How can an antibody grip a patch where acidic side chains, which are costly to take out of water, lie among leucines, a proline and exposed backbone? That was the problem posed by the strands and loops of this target, a bacterial C-type lysozyme inhibitor domain-containing protein, or possibly one domain of it. All structures and binding effects here were computed, not measured, and may be mistaken.

Target sequence: MRTLTLLAASLLLAACSAPEQPMTGTMPGSDRDSHGCIGSAGYQWSPLVNQCVRLFEQGVRLNPTDTSQTSSAFVLFNADQTQAELHLPSGELLALTRQGAEGNWSWQGGDYILFPWKGYVLKSGDKVLYQGE

The starting antibody Fv, with heavy (HC) and light (LC) chains each numbered sequentially: VH: EVQLQESGPSLVKPSQTLSLTCSVTGDSVTSGSWSWIRKFPGNKLEYMGYISSSGSTYYHPSLKSRISITRDTSKNQYYLQLNSVTTEDTATYYCASNSTQVWGAGTTVTVSS VL: DIVLTQSPATLSVTPGDSVSLSCRASQSINGFLHWYQQKSHESPRLLIKYADDLESGIPSRFSGSGSGTDFTLSINSVETEDFGMYFCQQVYTDPRTFGGGTKLEIK

Co-folded model of the target and the binder:
């Protein structure tokens, strides 16, 4: 049923539960942001989880359904998946709150609804904007 | 860089409809979401609502019966319509980008007989 | 609705002083808080996004801290150009809400 979603969510849980990001700066990491996140190493700050994160590793990639768009959105879940952080290509960050019951979860915030469907689907109003891998 | 500019009347009579235009340059109104915010005398700010990238809207519950936010993508503009205004709607009205938190210059609207 | 309470309402200082402005949320908003400055006859200017991320082009004497319910904007060595209104805004849930503001004025 929606157990595929639980597996994907489990991967996100593992990513969210991963050890703290490395602060080694072993490569050219002189581009640290105000939180010490090394952008050249793919790290950016997440106000949801209060950590430097790599979205490509710890988040769920969402690809645009509009073929004229090339930029992906990303979703990062907190440890118990009660909340998610939506990263839009525009640079906007949104908090999404989990709704529903086990086996039928969605995450909602603003005009956005994220729900499991062959990966994940992100809607705004009635329009599907992004679809996960 | 994104720039926003409000335009519309500075004086509106009670019971009429307030209509404002936000002209956007440096970004598309279909990219991200776009809001209307007003500042009352006494420096109180109220987030009125927004139009999303898909064209869907959100309205503050206290305004929901009177507010409409729309856009014209060919002009790269979005609009505020506030029906049945009273003197309590006297404020400076701003348009703003939710993505970049850039605001327009603001336009002061007085509701008076 | 999430209420943001800013304190103090007015803060009178001499240029060169260091100050802290408080914003307290009625429930947790994690780090989803912005700080704005608004000078007379100007539009609000974003200073700090997401609690502690300094906006590009804003002087480094400005900093933000906090998470959850208690947030602080700090100005190290206030300059004459810093006088004006300061607002916090939560962007955690709709309706997004603003604090009542703190007026920073010359003593």
């Amino acid at each position: 049923m929606r157990t595929l979603t639980l597996l994907a969510a489990s991967l996100l849980l593992a990513a969210c539960s991963a050890p703290e990001q490395p602060m080694t700066g072993t490569m050219p990491g002189s581009d640290r942001d105000s939180h010490g996140c090394i952008g050249s190493a793919g790290y950016q700050w997440s106000p949801l989880v209060n950590q430097c994160v790599r979205l490509f590793e710890q988040g769920v990639r969402l690809n645009p359904t509009d073929t004229s768009q090339t930029s992906s959105a990303f979703v990062l879940f907190n440890a118990d998946q009660t909340q998610a952080e939506l990263h839009l290509p525009s640079g906007e960050l949104l908090a999404l709150t989990r709704q529903g019951a086990e086996g039928n979860w969605s995450w909602q915030g603003g005009d956005y609804i994220l729900f499991p469907w062959k990966g994940y689907v992100l809607k705004s109003g009635d329009k599907v904007l992004y679809q996960g891998e | 860089e994104v720039q926003l500019q409000e335009s519309g009347p500075s004086l509106v009579k009670p019971s009429q409809t307030l209509s404002l235009t936000c002209s956007v340059t440096g970004d598309s109104v279909t990219s991200g979401s776009w809001s209307w915010i007003r500042k009352f005398p006494g420096n109180k700010l109220e987030y009125m609502g927004y139009i999303s990238s898909s064209g869907s809207t959100y309205y503050h519950p206290s305004l929901k019966s009177r507010i409409s936010i729309t856009r014209d993508t060919s002009k790269n503009q979005y609009y505020l319509q506030l029906n049945s205004v009273t003197t309590e709607d006297t404020a400076t009205y701003y348009c703003a980008s939710n993505s970049t938190q850039v605001w327009g210059a603001g336009t002061t609207v007085t509701v008076s007989s | 609705d999430i209420v943001l309470t800013q304190s103090p309402a007015t803060l009178s200082v001499t240029p060169g002083d260091s100050v802290s402005l408080s914003c307290r949320a009625s429930q947790s908003i994690n780090g989803f808080l912005h700080w704005y400055q608004q000078k007379s006859h100007e539009s609000p200017r974003l200073l700090i996004k997401y609690a502690d991320d300094l906006e590009s082009g804003i002087p480094s004497r400005f900093s933000g801290s906090g998470s959850g319910t208690d947030f602080t904007l700090s100005i190290n060595s206030v300059e004459t150009e810093d006088f004006g209104m300061y607002f916090c805004q939560q962007v955690y849930t709709d309706p997004r809400t603003f604090g009542g503001g703190t007026k920073l004025e010359i003593k």

## Design 1: LC 32

Changing F to Y at LC position 32, in CDR-L1, improved the modelled interface. Phenylalanine had packed against target P47, L48, E85, L93, L94 and A95. Tyrosine gave up the leucines but kept the rest and hydrogen-bonded to E85, suggesting that a hydroxyl suited the acidic edge of this greasy patch. This became the running best.

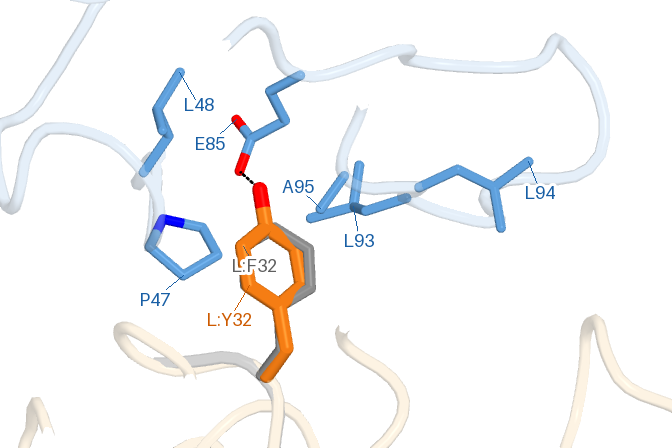
F to Y at LC 32, with the old side chain gray, the new one orange, and target residues including P47, E85 and A95 blue. The close-ups each come from a single predicted structure, whose polar contacts are dashed; the description keeps to bonds found in a majority of the models.

## Design 2: LC 32

With Y to N at LC position 32, the antibody was far less likely to bind, by the model. No reliable pose emerged. Asparagine can hydrogen-bond, but probably could not replace the ring's packing on target P47 and A95.

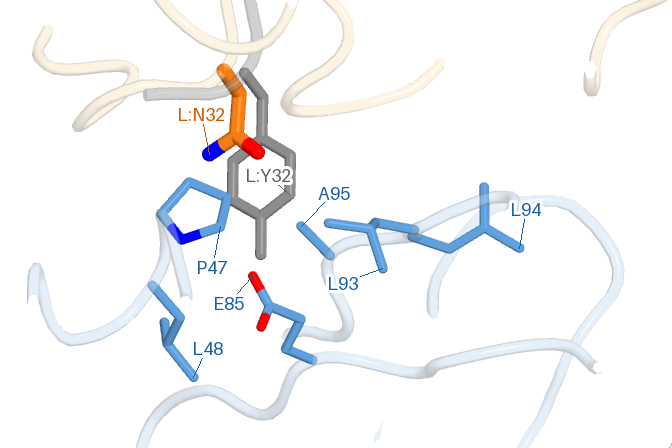
Y to N at LC 32, overlaid on the earlier pose near target P47, E85 and A95.

## Design 3: HC 33

S to D at HC position 33, in CDR-H1, made the modelled interface deteriorate sharply. Serine had only grazed target E92, and the variant could not be placed with confidence. Repulsion between neighbouring carboxylates was a plausible cause.

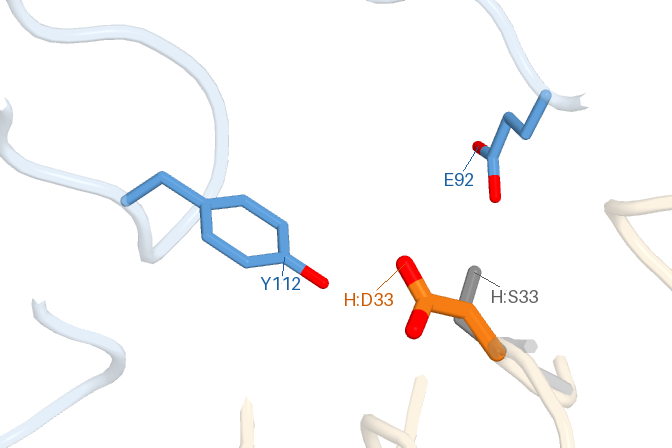
S to D at HC 33, overlaid on the earlier pose near target E92 and Y112.

## Design 4: LC 29 and 53

Together, I to V at LC position 29 and D to S at LC position 53 improved the modelled interface. Position 29 made no lasting target contact either way. In CDR-L2, serine hydrogen-bonded to target H35, where aspartate had held no stable contact. Elsewhere, HC S99 traded its hydrogen bond to target S90 for packing on S90 and E92. The H35 bond may have helped, but neither edit was tested alone. Both entered the running best.

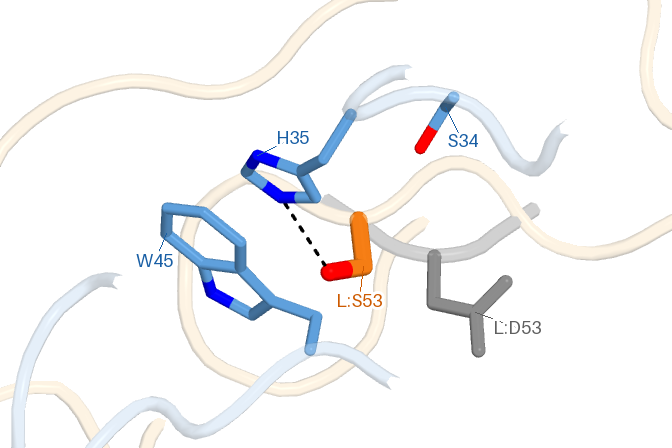
D to S at LC 53, near target S34, H35 and W45.

## Design 5: LC 31

The model rated binding far less likely after G to F at LC position 31. Glycine had just brushed target P47, and phenylalanine yielded no trustworthy pose. Perhaps a bulky, rigid ring could not fit against this loop.

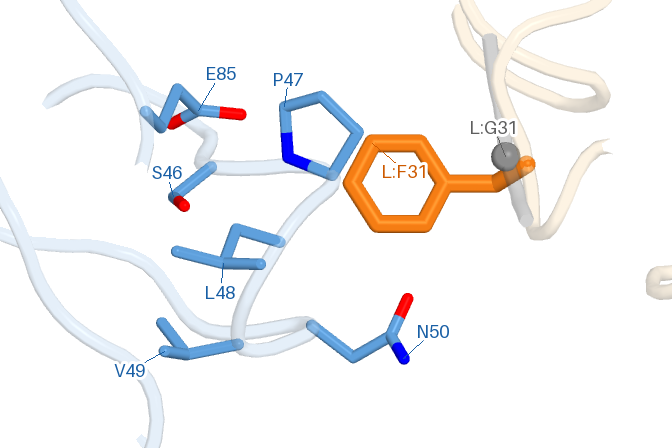
G to F at LC 31, overlaid on the earlier pose near target P47, L48 and N50.

## Design 6: LC 31

G to R at LC position 31 made the antibody more likely to bind, by the model. Where glycine had hardly reached, arginine packed on target P47 and N50 and hydrogen-bonded to the P47 backbone. Size alone was thus no obstacle: a flexible chain with a hydrogen-bond donor at its tip apparently suited the loop. The edit joined the running best.

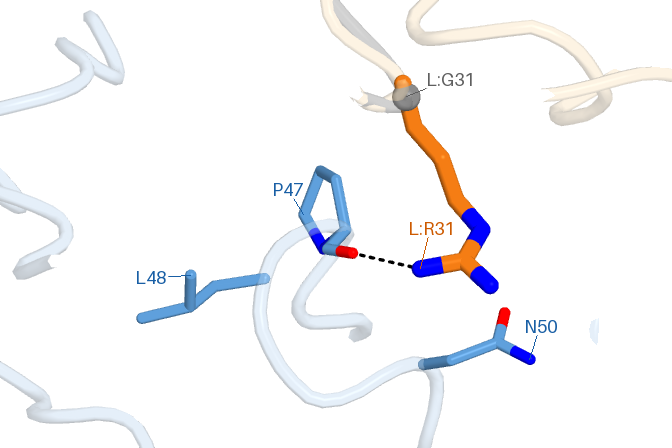
G to R at LC 31, near target P47, L48 and N50.

## Design 7: LC 92

Y to M at LC position 92, in CDR-L3, left the modelled interface about level. Tyrosine had hydrogen-bonded to target Q83 and packed on A95, whereas methionine only skimmed them and T97. A hydrogen bond gained between LC Y50 and the target L93 backbone may have compensated. The running best kept tyrosine.

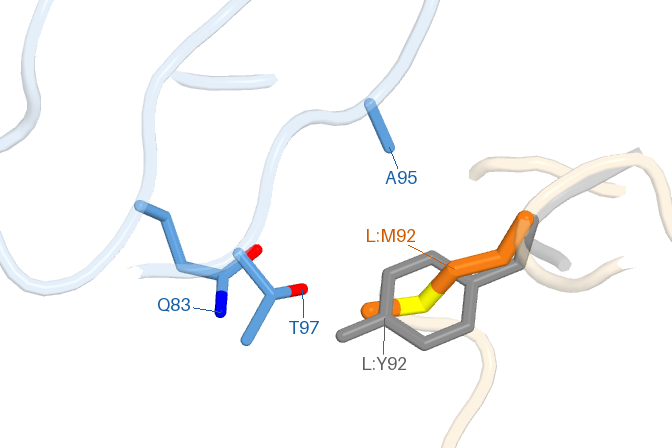
Y to M at LC 92, near target Q83, A95 and T97.

## Design 8: LC 31 and 53

The modelled interface deteriorated badly with R to M at LC position 31 and S to D at LC position 53. Methionine still packed on target P47 but lost the backbone hydrogen bond and the N50 contact. Aspartate exchanged serine's hydrogen bond to target H35 for packing there and a bond to S34, while lying near the like-charged target D33. Either edit could have been responsible.

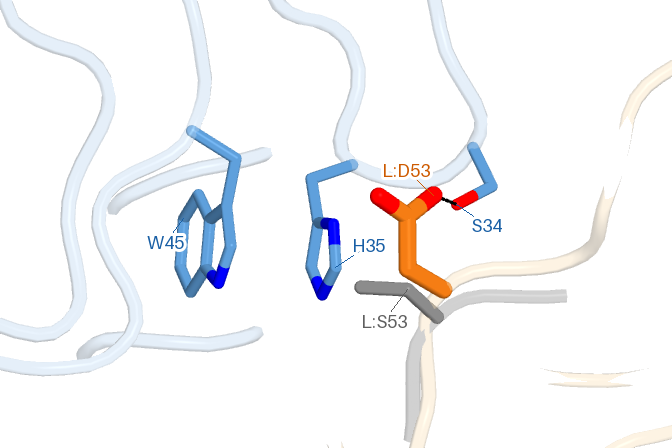
S to D at LC 53, near target S34, H35 and W45.

## Design 9: LC 32

After Y to R at LC position 32, predicted binding became much less likely. Arginine might in principle pair with target E85, tyrosine's hydrogen-bond partner, yet no dependable pose appeared. Charge seemed a poor substitute for a ring against target P47 and A95.

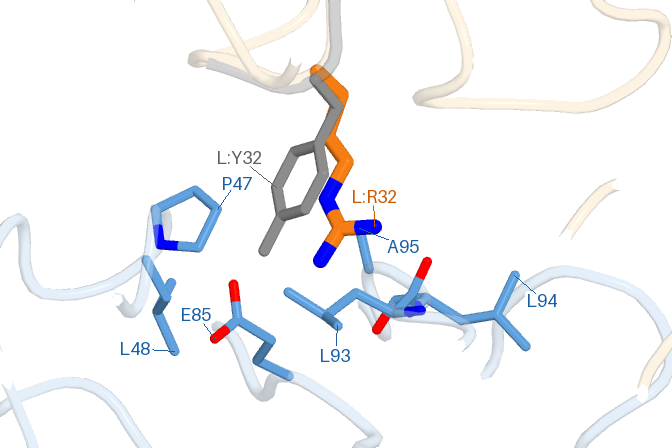
Y to R at LC 32, overlaid on the earlier pose near target P47, E85 and A95.

## Design 10: HC 33

S to Y at HC position 33 caused a steep deterioration in the modelled interface. In the running best, serine now hydrogen-bonded to target E92 through both backbone and side chain. Tyrosine instead packed on target L94 and Y112 and hydrogen-bonded to D111. These contacts looked attractive, but apparently did not make up for losing E92.

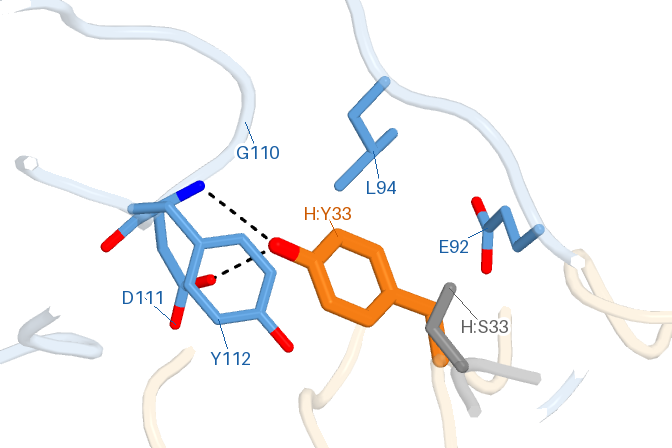
S to Y at HC 33, near target E92, L94, D111 and Y112.

## Design 11: HC 99 and LC 96

Combining S to D at HC position 99 with R to Q at LC position 96 left the antibody far less likely to bind, by the model. These CDR3 residues had converged on target E92, serine by packing and arginine through a salt bridge. The variant had no convincing pose. Adding an acid while removing a positive partner probably disfavored E92, though the edits' shares were unknown.

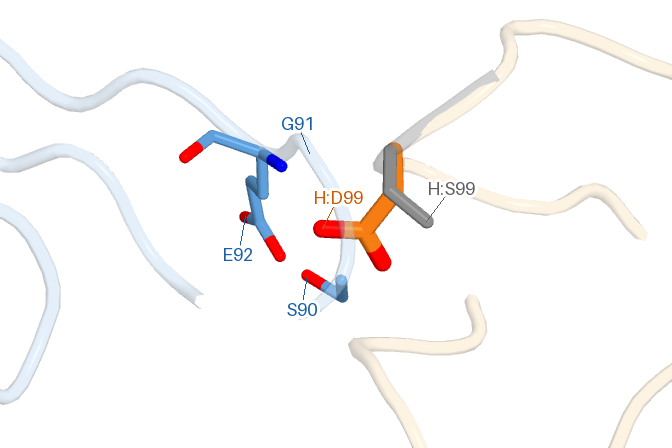
S to D at HC 99, overlaid on the earlier pose near target S90, G91 and E92.

## Design 12: HC 53 and LC 31

S to I at HC position 53, paired with R to L at LC position 31, made the modelled interface deteriorate greatly. Isoleucine, like serine, made only glancing contact around target Y112. Leucine retained packing on target P47 but lost arginine's backbone bond and reach to N50, and HC S33 lost its backbone bond to target E92. This echoed design 8, again without isolating position 31.

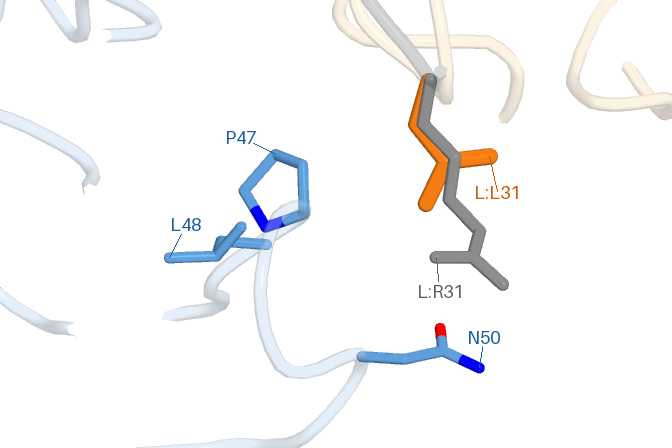
R to L at LC 31, near target P47, L48 and N50.

## Design 13: HC 56 and LC 53

Binding was far less likely, by the model, with S to E at HC position 56 and S to D at LC position 53. Glutamate packed on target G125, where serine had lightly touched D111, S124 and G125. Aspartate again bonded to target S34 in place of H35. Extra negative charge near acidic loops may have hurt, but the contacts did not settle the cause.

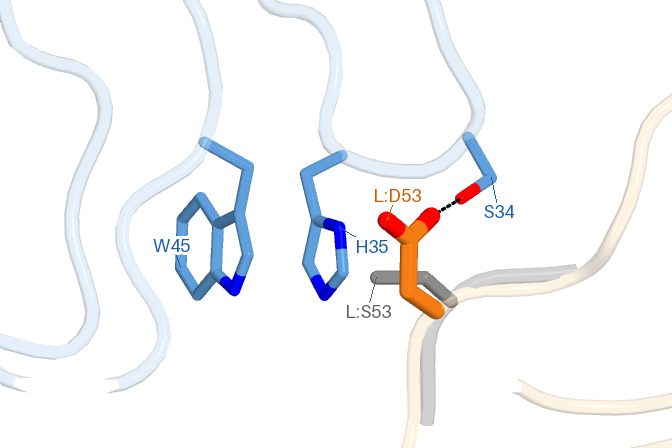
S to D at LC 53, near target S34, H35 and W45.

## Design 14: LC 32

The modelled interface deteriorated markedly on changing Y to S at LC position 32. The antibody adopted a different pose, with serine grazing target G100, S106 and Q108 instead of engaging P47, A95 and E85. A hydroxyl without the ring seemed unable to anchor this site.

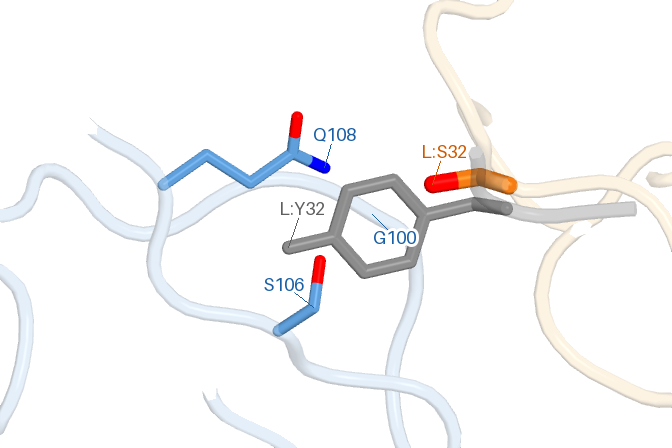
Y to S at LC 32, with the old binder overlaid on the new pose near target G100, S106 and Q108.

## Design 15: HC 53 and LC 96

With S to A at HC position 53 and R to Y at LC position 96, the model judged binding much less likely. The pose shifted, leaving alanine faintly touching target Q51 and tyrosine brushing W45 and N50. The salt bridge to target E92 vanished, as did the HC S52 bond to D111. Losing arginine was the likelier cause, since HC S53 had made little contact, but this remained an inference.

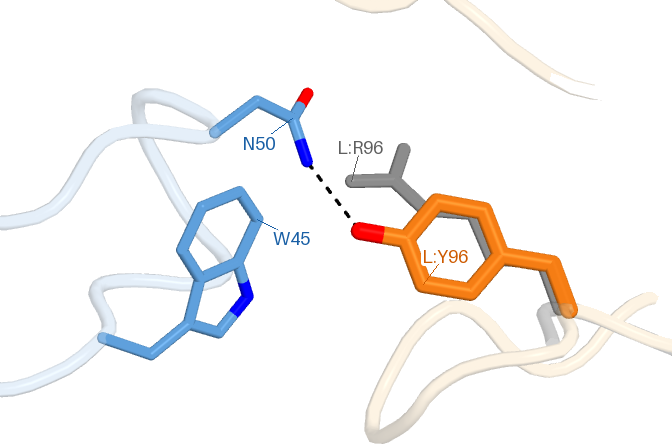
R to Y at LC 96, with the old binder overlaid on the new pose near target W45 and N50.

## Design 16: HC 52

S to G at HC position 52, in CDR-H2, left the modelled interface essentially unchanged. Serine's hydrogen bond to target D111 disappeared, but HC Y50 now packed on D111 and LC Y50 bonded to the target L93 backbone, possibly offsetting the loss. The running best kept serine.

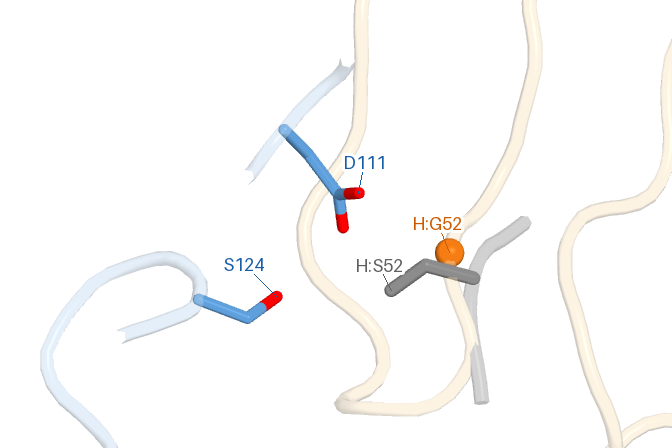
S to G at HC 52, near target D111 and S124.

## The resulting antibody

Design 6 was best overall, with a confidently modelled interface much improved over the start. It carried only LC edits: I to V at position 29, G to R at position 31, F to Y at position 32 and D to S at position 53.

Final sequences: VH: EVQLQESGPSLVKPSQTLSLTCSVTGDSVTSGSWSWIRKFPGNKLEYMGYISSSGSTYYHPSLKSRISITRDTSKNQYYLQLNSVTTEDTATYYCASNSTQVWGAGTTVTVSS VL: DIVLTQSPATLSVTPGDSVSLSCRASQSVNRYLHWYQQKSHESPRLLIKYADSLESGIPSRFSGSGSGTDFTLSINSVETEDFGMYFCQQVYTDPRTFGGGTKLEIK

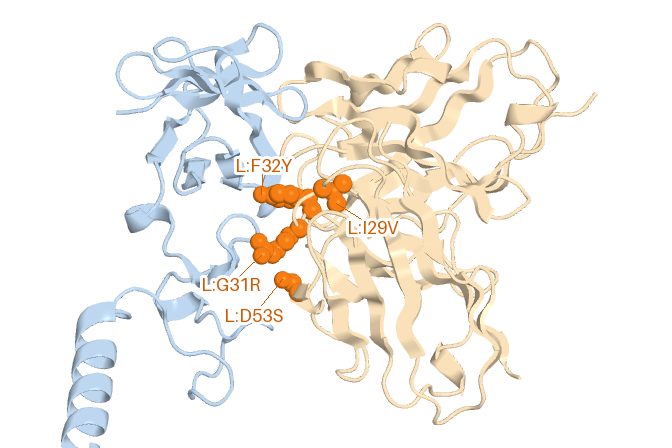
The final complex, with the target pale blue, the binder pale orange and side chains that differ from the start as orange spheres.

## What this target wants

The predictions favored an aromatic ring at LC 32 against target P47 and A95, preferably tyrosine, which also bonded to E85. Beside it, LC 31 did best as arginine, combining packing with a hydrogen bond to the P47 backbone. Around target E92, they favored a small, neutral serine at HC 33. They also favored, on evidence from paired edits only, arginine at LC 96, serine at HC 99, and serine at LC 53 facing target H35. LC 92 and HC 52 each tolerated a substitution.

The predictions argued against losing the LC 32 ring, placing a ring at LC 31 or HC 33, or giving up the E92 salt bridge. Every design that added an acid, whether near target E92, D111 or D33, was also far less likely to bind, by the model.